Scientist: How does a binder grip an exposed strand edge, with backbone groups that need hydrogen bonds and greasy side chains lying close to charged ones? That is the problem on this GIY-YIG nuclease superfamily protein from Hyphomicrobiales.

The target sequence: MDGAYVYILKCADGSYYAGTARDGLQRRVDEHNAGSFGGYTALRRPVALVFSQWFERVTDAIAAERQIKGWSRAKRKL

The starting minibinder, 80 residues long: QLFFKDAKGEKIEATILDLDAKEEKNYVRYSLQIKAFGKGKDYPLEPEILLPKKNRGLLPEIIEETVFIAVRLLAAMLNQ

Computed backbone of the complex, before any changes:
């Protein structure tokens, strides 16, 4: 019932950012590129969405995000 | 066709079956249909890419990365 996307952005420096969103992935990407989130992605614009997947249960989306965030920046093979 | 080994040495083979492109205001939306085979079963994967129109030349590299991400996540979920 309550689901979410897990998504991955590729930043201008080649690094990756993972997040979740309940909807509006294009708006979320626009907000990152506008610098509205500040922080990591604002400093590394432009960003492109390179992956998204819908999960019917938000708990599954959180688990997936944790898996992806365990893929450290040092392993930038992504 | 791509080959991937997970952390336990299990081989996953991925094939892109289809790539659909839809032009949107500031982006091209690519929807991939991937068949991943691992642990004796086929798994359909349907990741999306939103690529700024000015970055269209990066698509081949991005597709490769997207397939890798989708398969790696599948492998992680299968090993739970």
């Amino acid at each position: 019932m309550d689901g979410a996307y897990v998504y991955i952005l590729k930043c201008a420096d080649g690094s990756y950012y993972a997040g979740t969103a309940r909807d509006g992935l294009q708006r979320r990407v626009d907000e990152h590129n506008a610098g509205s989130f500040g922080g990591y992605t604002a400093l590394r614009r432009p960003v492109a969405l390179v992956f998204s997947q819908w999960f019917e249960r938000v708990t599954d989306a959180i688990a997936a995000e944790r898996q992806i965030k365990g893929w450290s920046r040092a392993k930038r093979k992504l | 066709q791509l080959f991937f080994k997970d952390a336990k040495g299990e081989k996953i083979e991925a094939t892109i079956l289809d790539l659909d492109a839809k032009e949107e205001k500031n982006y091209v939306r690519y929807s991939l249909q991937i068949k991943a085979f691992g642990k004796g079963k086929d798994y359909p994967l349907e990741p999306e890419i939103l690529l700024p129109k000015k970055n269209r030349g990066l698509l081949p590299e991005i597709i490769e990365e997207t397939v890798f991400i989708a398969v790696r996540l599948l492998a992680a979920m299968l090993n739970q």

Colleague: The binder lays its fourth strand along that edge, with its third strand and its helix covering the neighboring surfaces. All structures and outcomes here come from comparing computed models, and none is measured.

Scientist: Call the best design so far the baseline. What do P47→T and L50→I, in the binder's fourth strand, do?

Colleague: Computed binding goes up sharply, and this variant becomes the baseline. P47 rested against target F51, whereas T47 hydrogen-bonds to the backbone of target S52. I50 keeps leucine's contact with target Q26 and backbone pairing with target L49. Both new residues are beta-branched, which may favor the strand, but their contributions can't be separated.

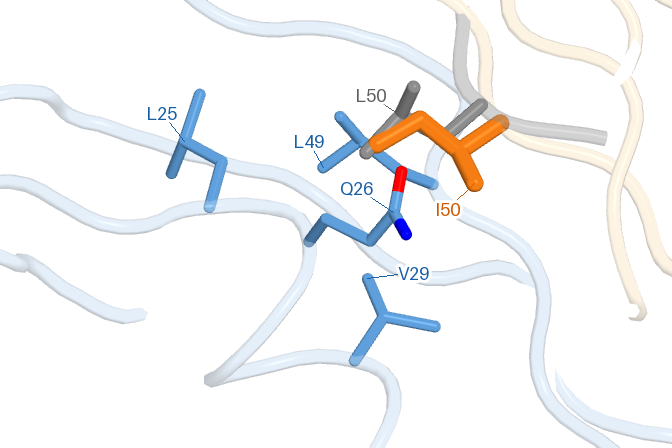
L50→I beside target L25, Q26, V29 and L49, with the old side chain gray, the new one orange and target residues blue. The close-ups each come from a single predicted structure, whose polar contacts are dashed; the description keeps to bonds found in a majority of the models.

Scientist: And E46→V in that strand, with F68→Q in the helix?

Colleague: Predicted binding holds level, so the baseline stays. Either residue at 46 only grazes target S52. Q68 gives up phenylalanine's contact with target L78, which seems to matter little.

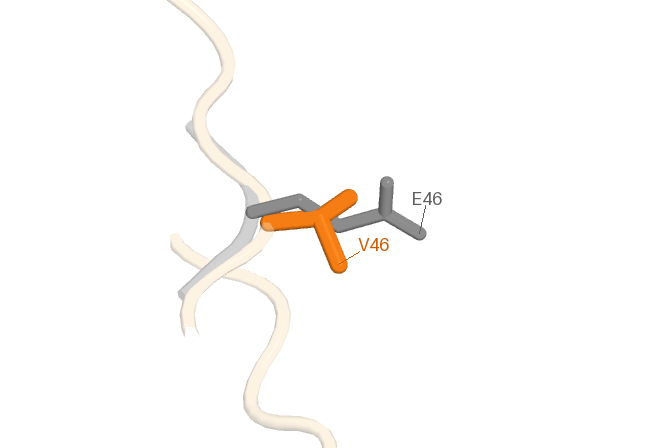
E46→V, with no target residue near enough to draw.

Scientist: What about P52→E in the fourth strand and A70→I in the helix?

Colleague: They are predicted to destabilize the complex greatly. The binder sits differently: position 52 leaves target A48, and position 70 moves from target F51 to A18. Isoleucine may not fit where alanine did, though losing the proline could also be responsible.

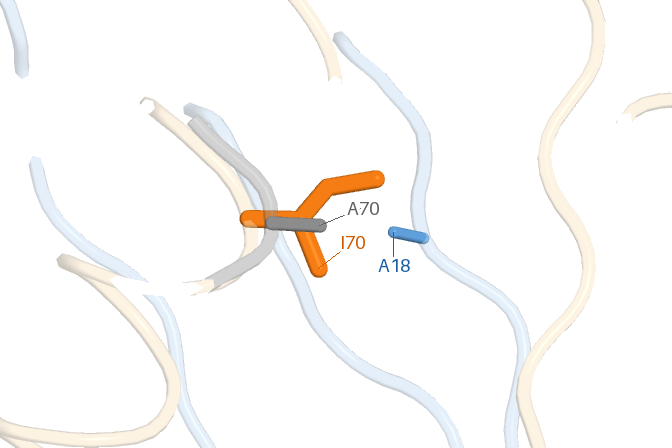
A70→I near target A18, with the old binder superimposed on the new pose.

Scientist: Suppose the helix takes E65→P and L73→M.

Colleague: Computed binding drops steeply. E65 formed a salt bridge with target K10 and a hydrogen bond with target Y16. Proline makes neither, and binder E61 also loses its bridge to that lysine. M73 keeps leucine's partners and adds target W71, so suspicion falls on proline, which also tends to disrupt helices.

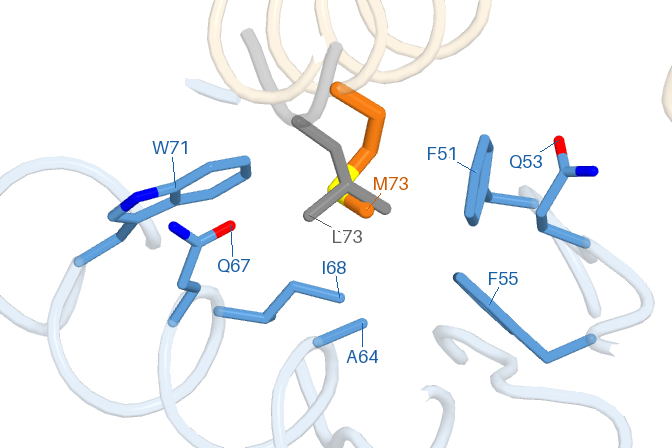
L73→M among target F51, A64, I68, W71 and their neighbors.

Scientist: How do R29→N in the third strand and L51→M in the fourth fare?

Colleague: Computed binding hardly moves, and neither is kept. N29 retains arginine's hydrogen bond to target Q26 without its packing, and position 51 still just brushes target A48. Binder I50 and T66 gain contacts with target V29 and V50, respectively, to no net benefit.

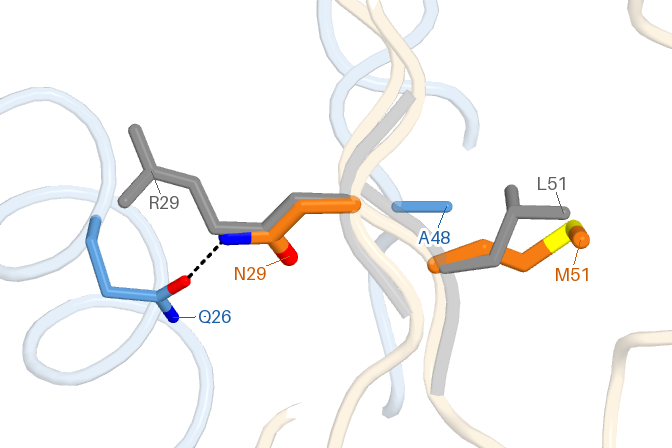
R29→N and L51→M with target Q26 and A48.

Scientist: What happens with E48→N and I49→P in the fourth strand?

Colleague: The pair is predicted to weaken binding severely. E48 lay against target L49 and made a backbone hydrogen bond to target S52, while N48 scarcely reaches either. P49 still meets target V50, but proline lacks an amide hydrogen and may distort the strand. Farther off, binder Y27 and E61 lose contacts.

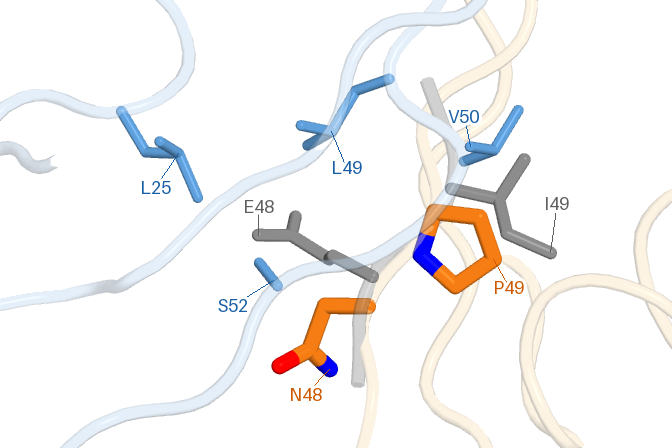
E48→N and I49→P beside target L25, L49, V50 and S52.

Scientist: And Y27→S in the third strand, with L45→K in the fourth?

Colleague: Computed binding goes down a long way. Y27 covered target Q26, V29 and D30 and hydrogen-bonded to target D30 and N33. Serine holds none of these, probably because it is too short. K45 settles against target Q53, evidently without compensating.

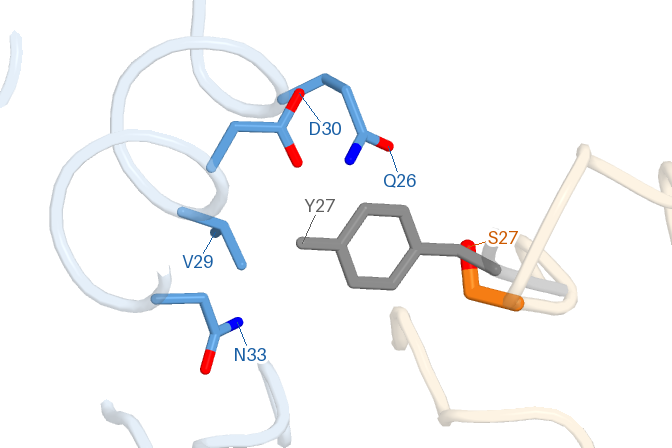
Y27→S opposite target Q26, V29, D30 and N33.

Scientist: What do two aromatics in the helix, E65→F and R72→Y, bring?

Colleague: A large predicted destabilization. F65 lies against target I8, Y16, V50 and W71 but forfeits glutamate's polar bonds, while position 72 stays on target W71. Binder Y27 also loses its packing. Extra nonpolar contact seems a poor exchange here.

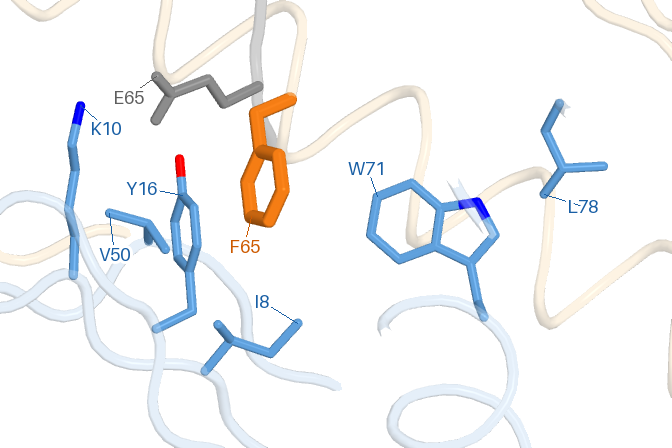
E65→F among target I8, K10, Y16, V50, W71 and L78.

Scientist: What if R29→N comes with N55→Q, in a binder loop?

Colleague: That variant is predicted to strengthen binding, and both changes join the baseline. N29 hydrogen-bonds to target Q26, and binder I50 and T66 again gain target V29 and V50. Q55 skims target P46 and A48, where asparagine had no stable partner. Since R29→N brought the same contacts earlier without a gain, its companion may matter, though such light contact explains little.

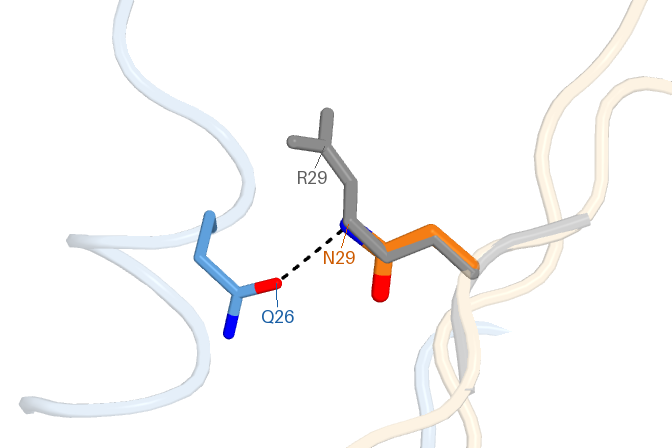
R29→N beside target Q26.

Scientist: How about shortening two helix residues, with E61→D and I69→V?

Colleague: Predicted stability is essentially unchanged, so the baseline stands. D61 loses the salt bridge to target K10, suggesting that this bridge is dispensable. V69 keeps isoleucine's partners, target I8, F51 and L78, and adds target W71.

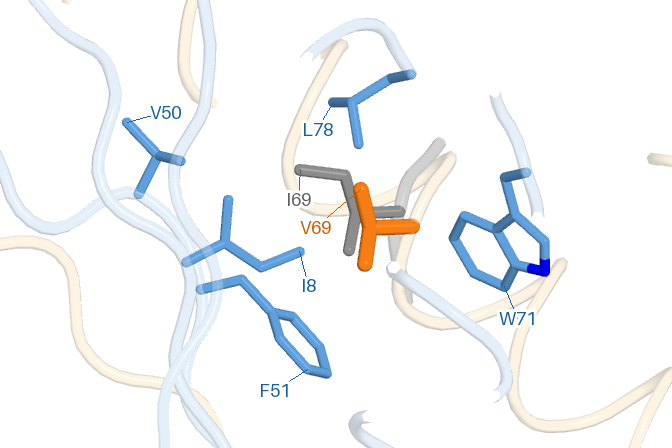
I69→V among target I8, V50, F51, W71 and L78.

Scientist: And N29→Q in the third strand, with T66→L in the helix?

Colleague: Computed binding falls sharply, and the binder can't be placed reliably. In the baseline, N29 bonds to target Q26, and T66 both touches target V50 and hydrogen-bonds to its backbone. Leucine is bulkier and has no hydroxyl, a plausible cause, but the new contacts are unknown.

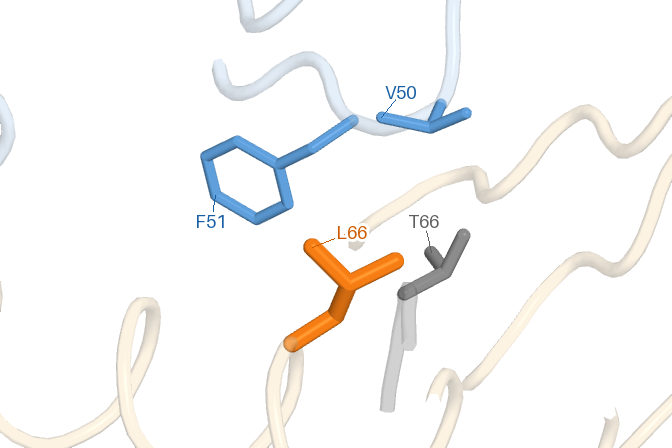
T66→L beside target V50 and F51.

Scientist: What does N29→Q do alongside the helix change L73→M?

Colleague: Computed binding stays about the same, and neither is adopted. Q29 only brushes target Q26, losing the hydrogen bond. M73 keeps target F51, I68 and W71 but leaves target A64. This tolerance points to T66→L and E65→P as the likelier causes of the earlier losses involving these changes.

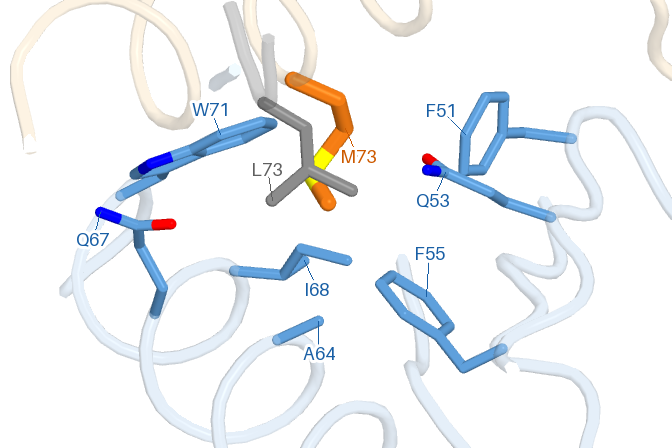
L73→M with nearby target residues, including F51, A64, I68 and W71.

Scientist: Consider I50→F in the fourth strand and R72→A in the helix.

Colleague: Together they are predicted to destabilize the complex markedly. F50 keeps the backbone pairing and target L25, Q26 and L49, but loses target V29. A72 still touches target W71. The ring may fit poorly, or alanine may cover too little of the tryptophan.

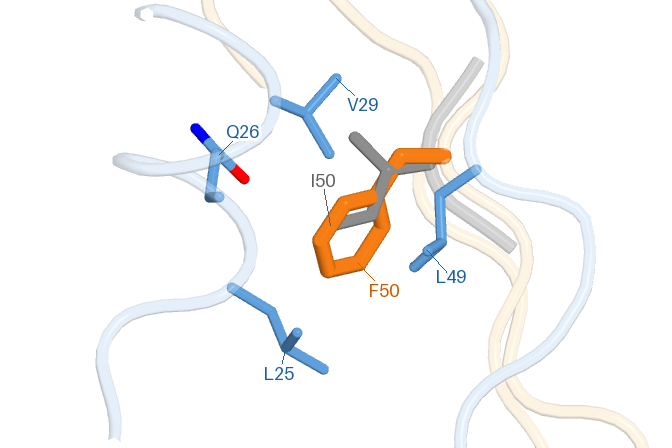
I50→F against target L25, Q26, V29 and L49.

Scientist: And restoring leucine with I50→L, plus I62→S in the helix?

Colleague: Predicted binding is much weaker. L50 stays paired with target L49 but loses target L25 and V29, and S62 hardly reaches target V50, which isoleucine covered. Binder Y27, N29 and P52 also lose contacts. Either change could loosen the nonpolar packing around the strand edge.

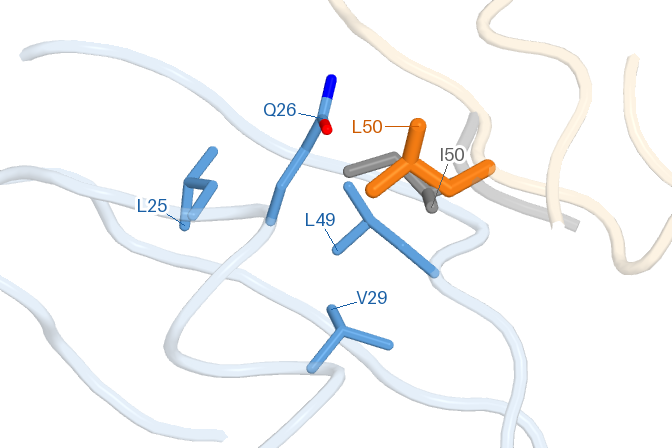
I50→L against target L25, Q26, V29 and L49.

Scientist: What comes of E65→M and L73→Y in the helix?

Colleague: Computed binding goes far down, with no dependable arrangement of the complex. Methionine can't reproduce glutamate's bonds to target K10 and Y16, and tyrosine may be too large for leucine's place among target F51, A64, I68 and W71.

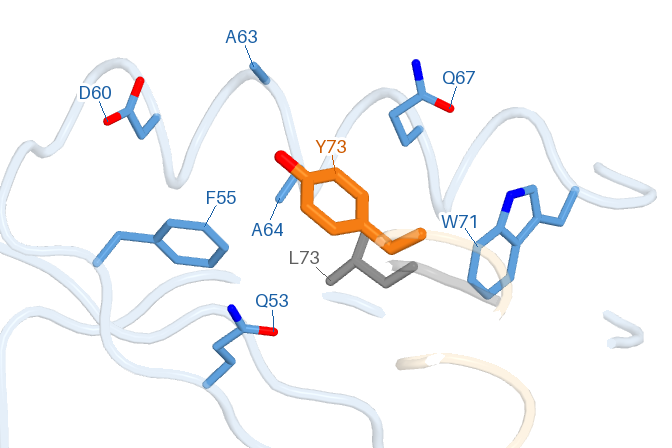
L73→Y overlaid on the baseline's pose, near target residues including Q53, F55, A64, Q67 and W71.

Scientist: And smaller residues there, E65→A and L73→V?

Colleague: These too are predicted to weaken binding greatly, and the binder's placement is again uncertain. Alanine removes the carboxylate, and valine may underfill leucine's space. Every replacement of E65 accompanies a large loss, though always alongside another change.

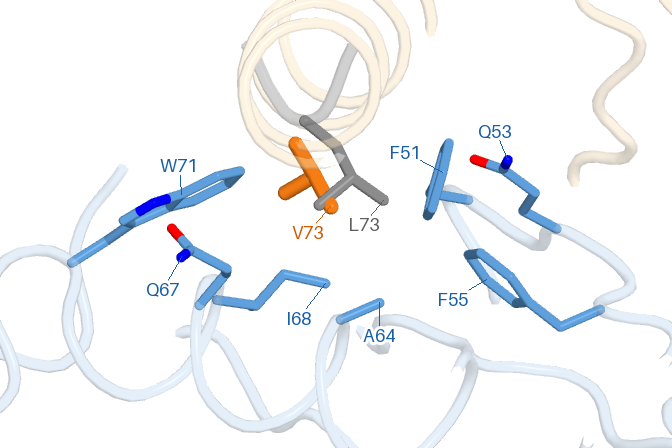
L73→V overlaid on the baseline's pose, near target residues including F51, A64, I68 and W71.

Scientist: What about Q55→D in the loop, with E61→D in the helix?

Colleague: There is no appreciable shift in computed binding, so the baseline remains. D55 loses the light touch on target P46 and A48, and D61 again misses target K10. Neither contact looks essential, although new packing of binder L45 on target F51 and Q53 may offset the losses.

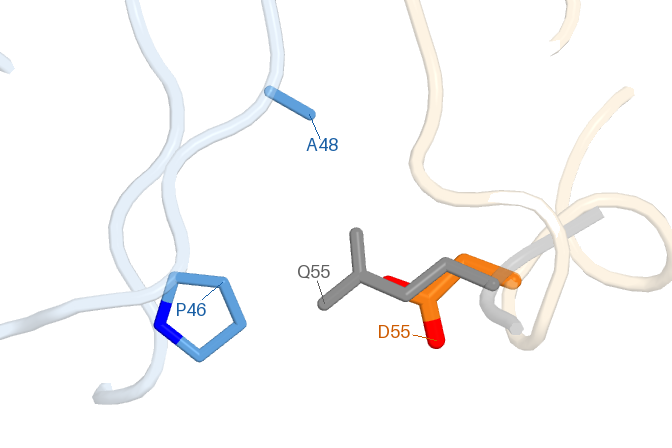
Q55→D near target P46 and A48.

Scientist: And I34→F in the third strand, with L58→Q in the helix?

Colleague: This variant is predicted to weaken binding. Neither position has a lasting target contact before or after, so direct contacts don't explain it. Binder T47, I49 and I50 each lose some packing, perhaps through a shift in the binder's own fold.

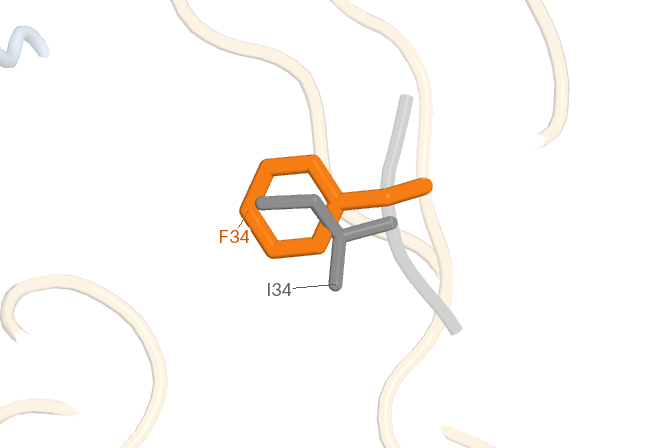
I34→F, with no target residue close enough to show.

Scientist: Which design comes out best overall?

Colleague: The one carrying R29→N, P47→T, L50→I and N55→Q. Its predicted binding is far stronger than the starting design's, and its interface is modelled with confidence.

Its sequence: QLFFKDAKGEKIEATILDLDAKEEKNYVNYSLQIKAFGKGKDYPLETEIILPKKQRGLLPEIIEETVFIAVRLLAAMLNQ

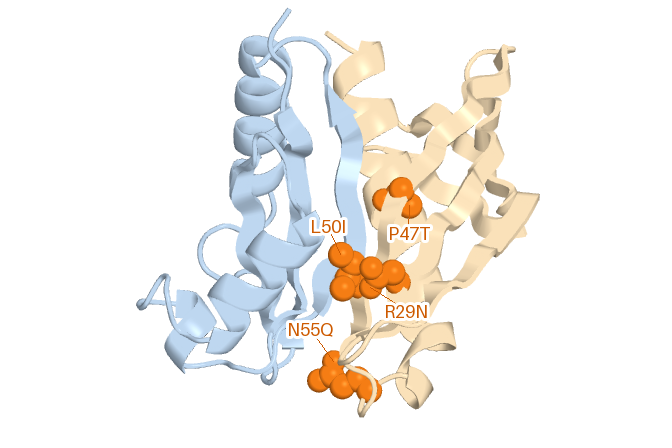
The final complex, with the target pale blue, the binder pale orange and the side chains changed from the start as orange spheres.

Scientist: So what does this target want from a binder?

Colleague: The predictions favor a regular strand along target L49 to S52, with threonine at binder position 47 bonding to the backbone and isoleucine at 50 reaching target L25 and V29. Beside it, they favor tyrosine at binder 27, offering a ring and hydrogen bonds to the target helix around D30 and N33.

In the binder's helix, they favor glutamate at 65 for target K10 and Y16, and isoleucine at 62 and threonine at 66 for target V50. The nonpolar patch around target F51 suits aliphatic side chains at binder 69 and 73, and probably a small one at 70. Binder positions 46, 61 and 68 look more forgiving.

Because the changes come in pairs, these assignments are inferences. With that caution, the predictions argue against proline at binder 49 or 65, truncating Y27, adding bulk at 50 or 70, and trading the polar groups of E65 or T66 for nonpolar ones.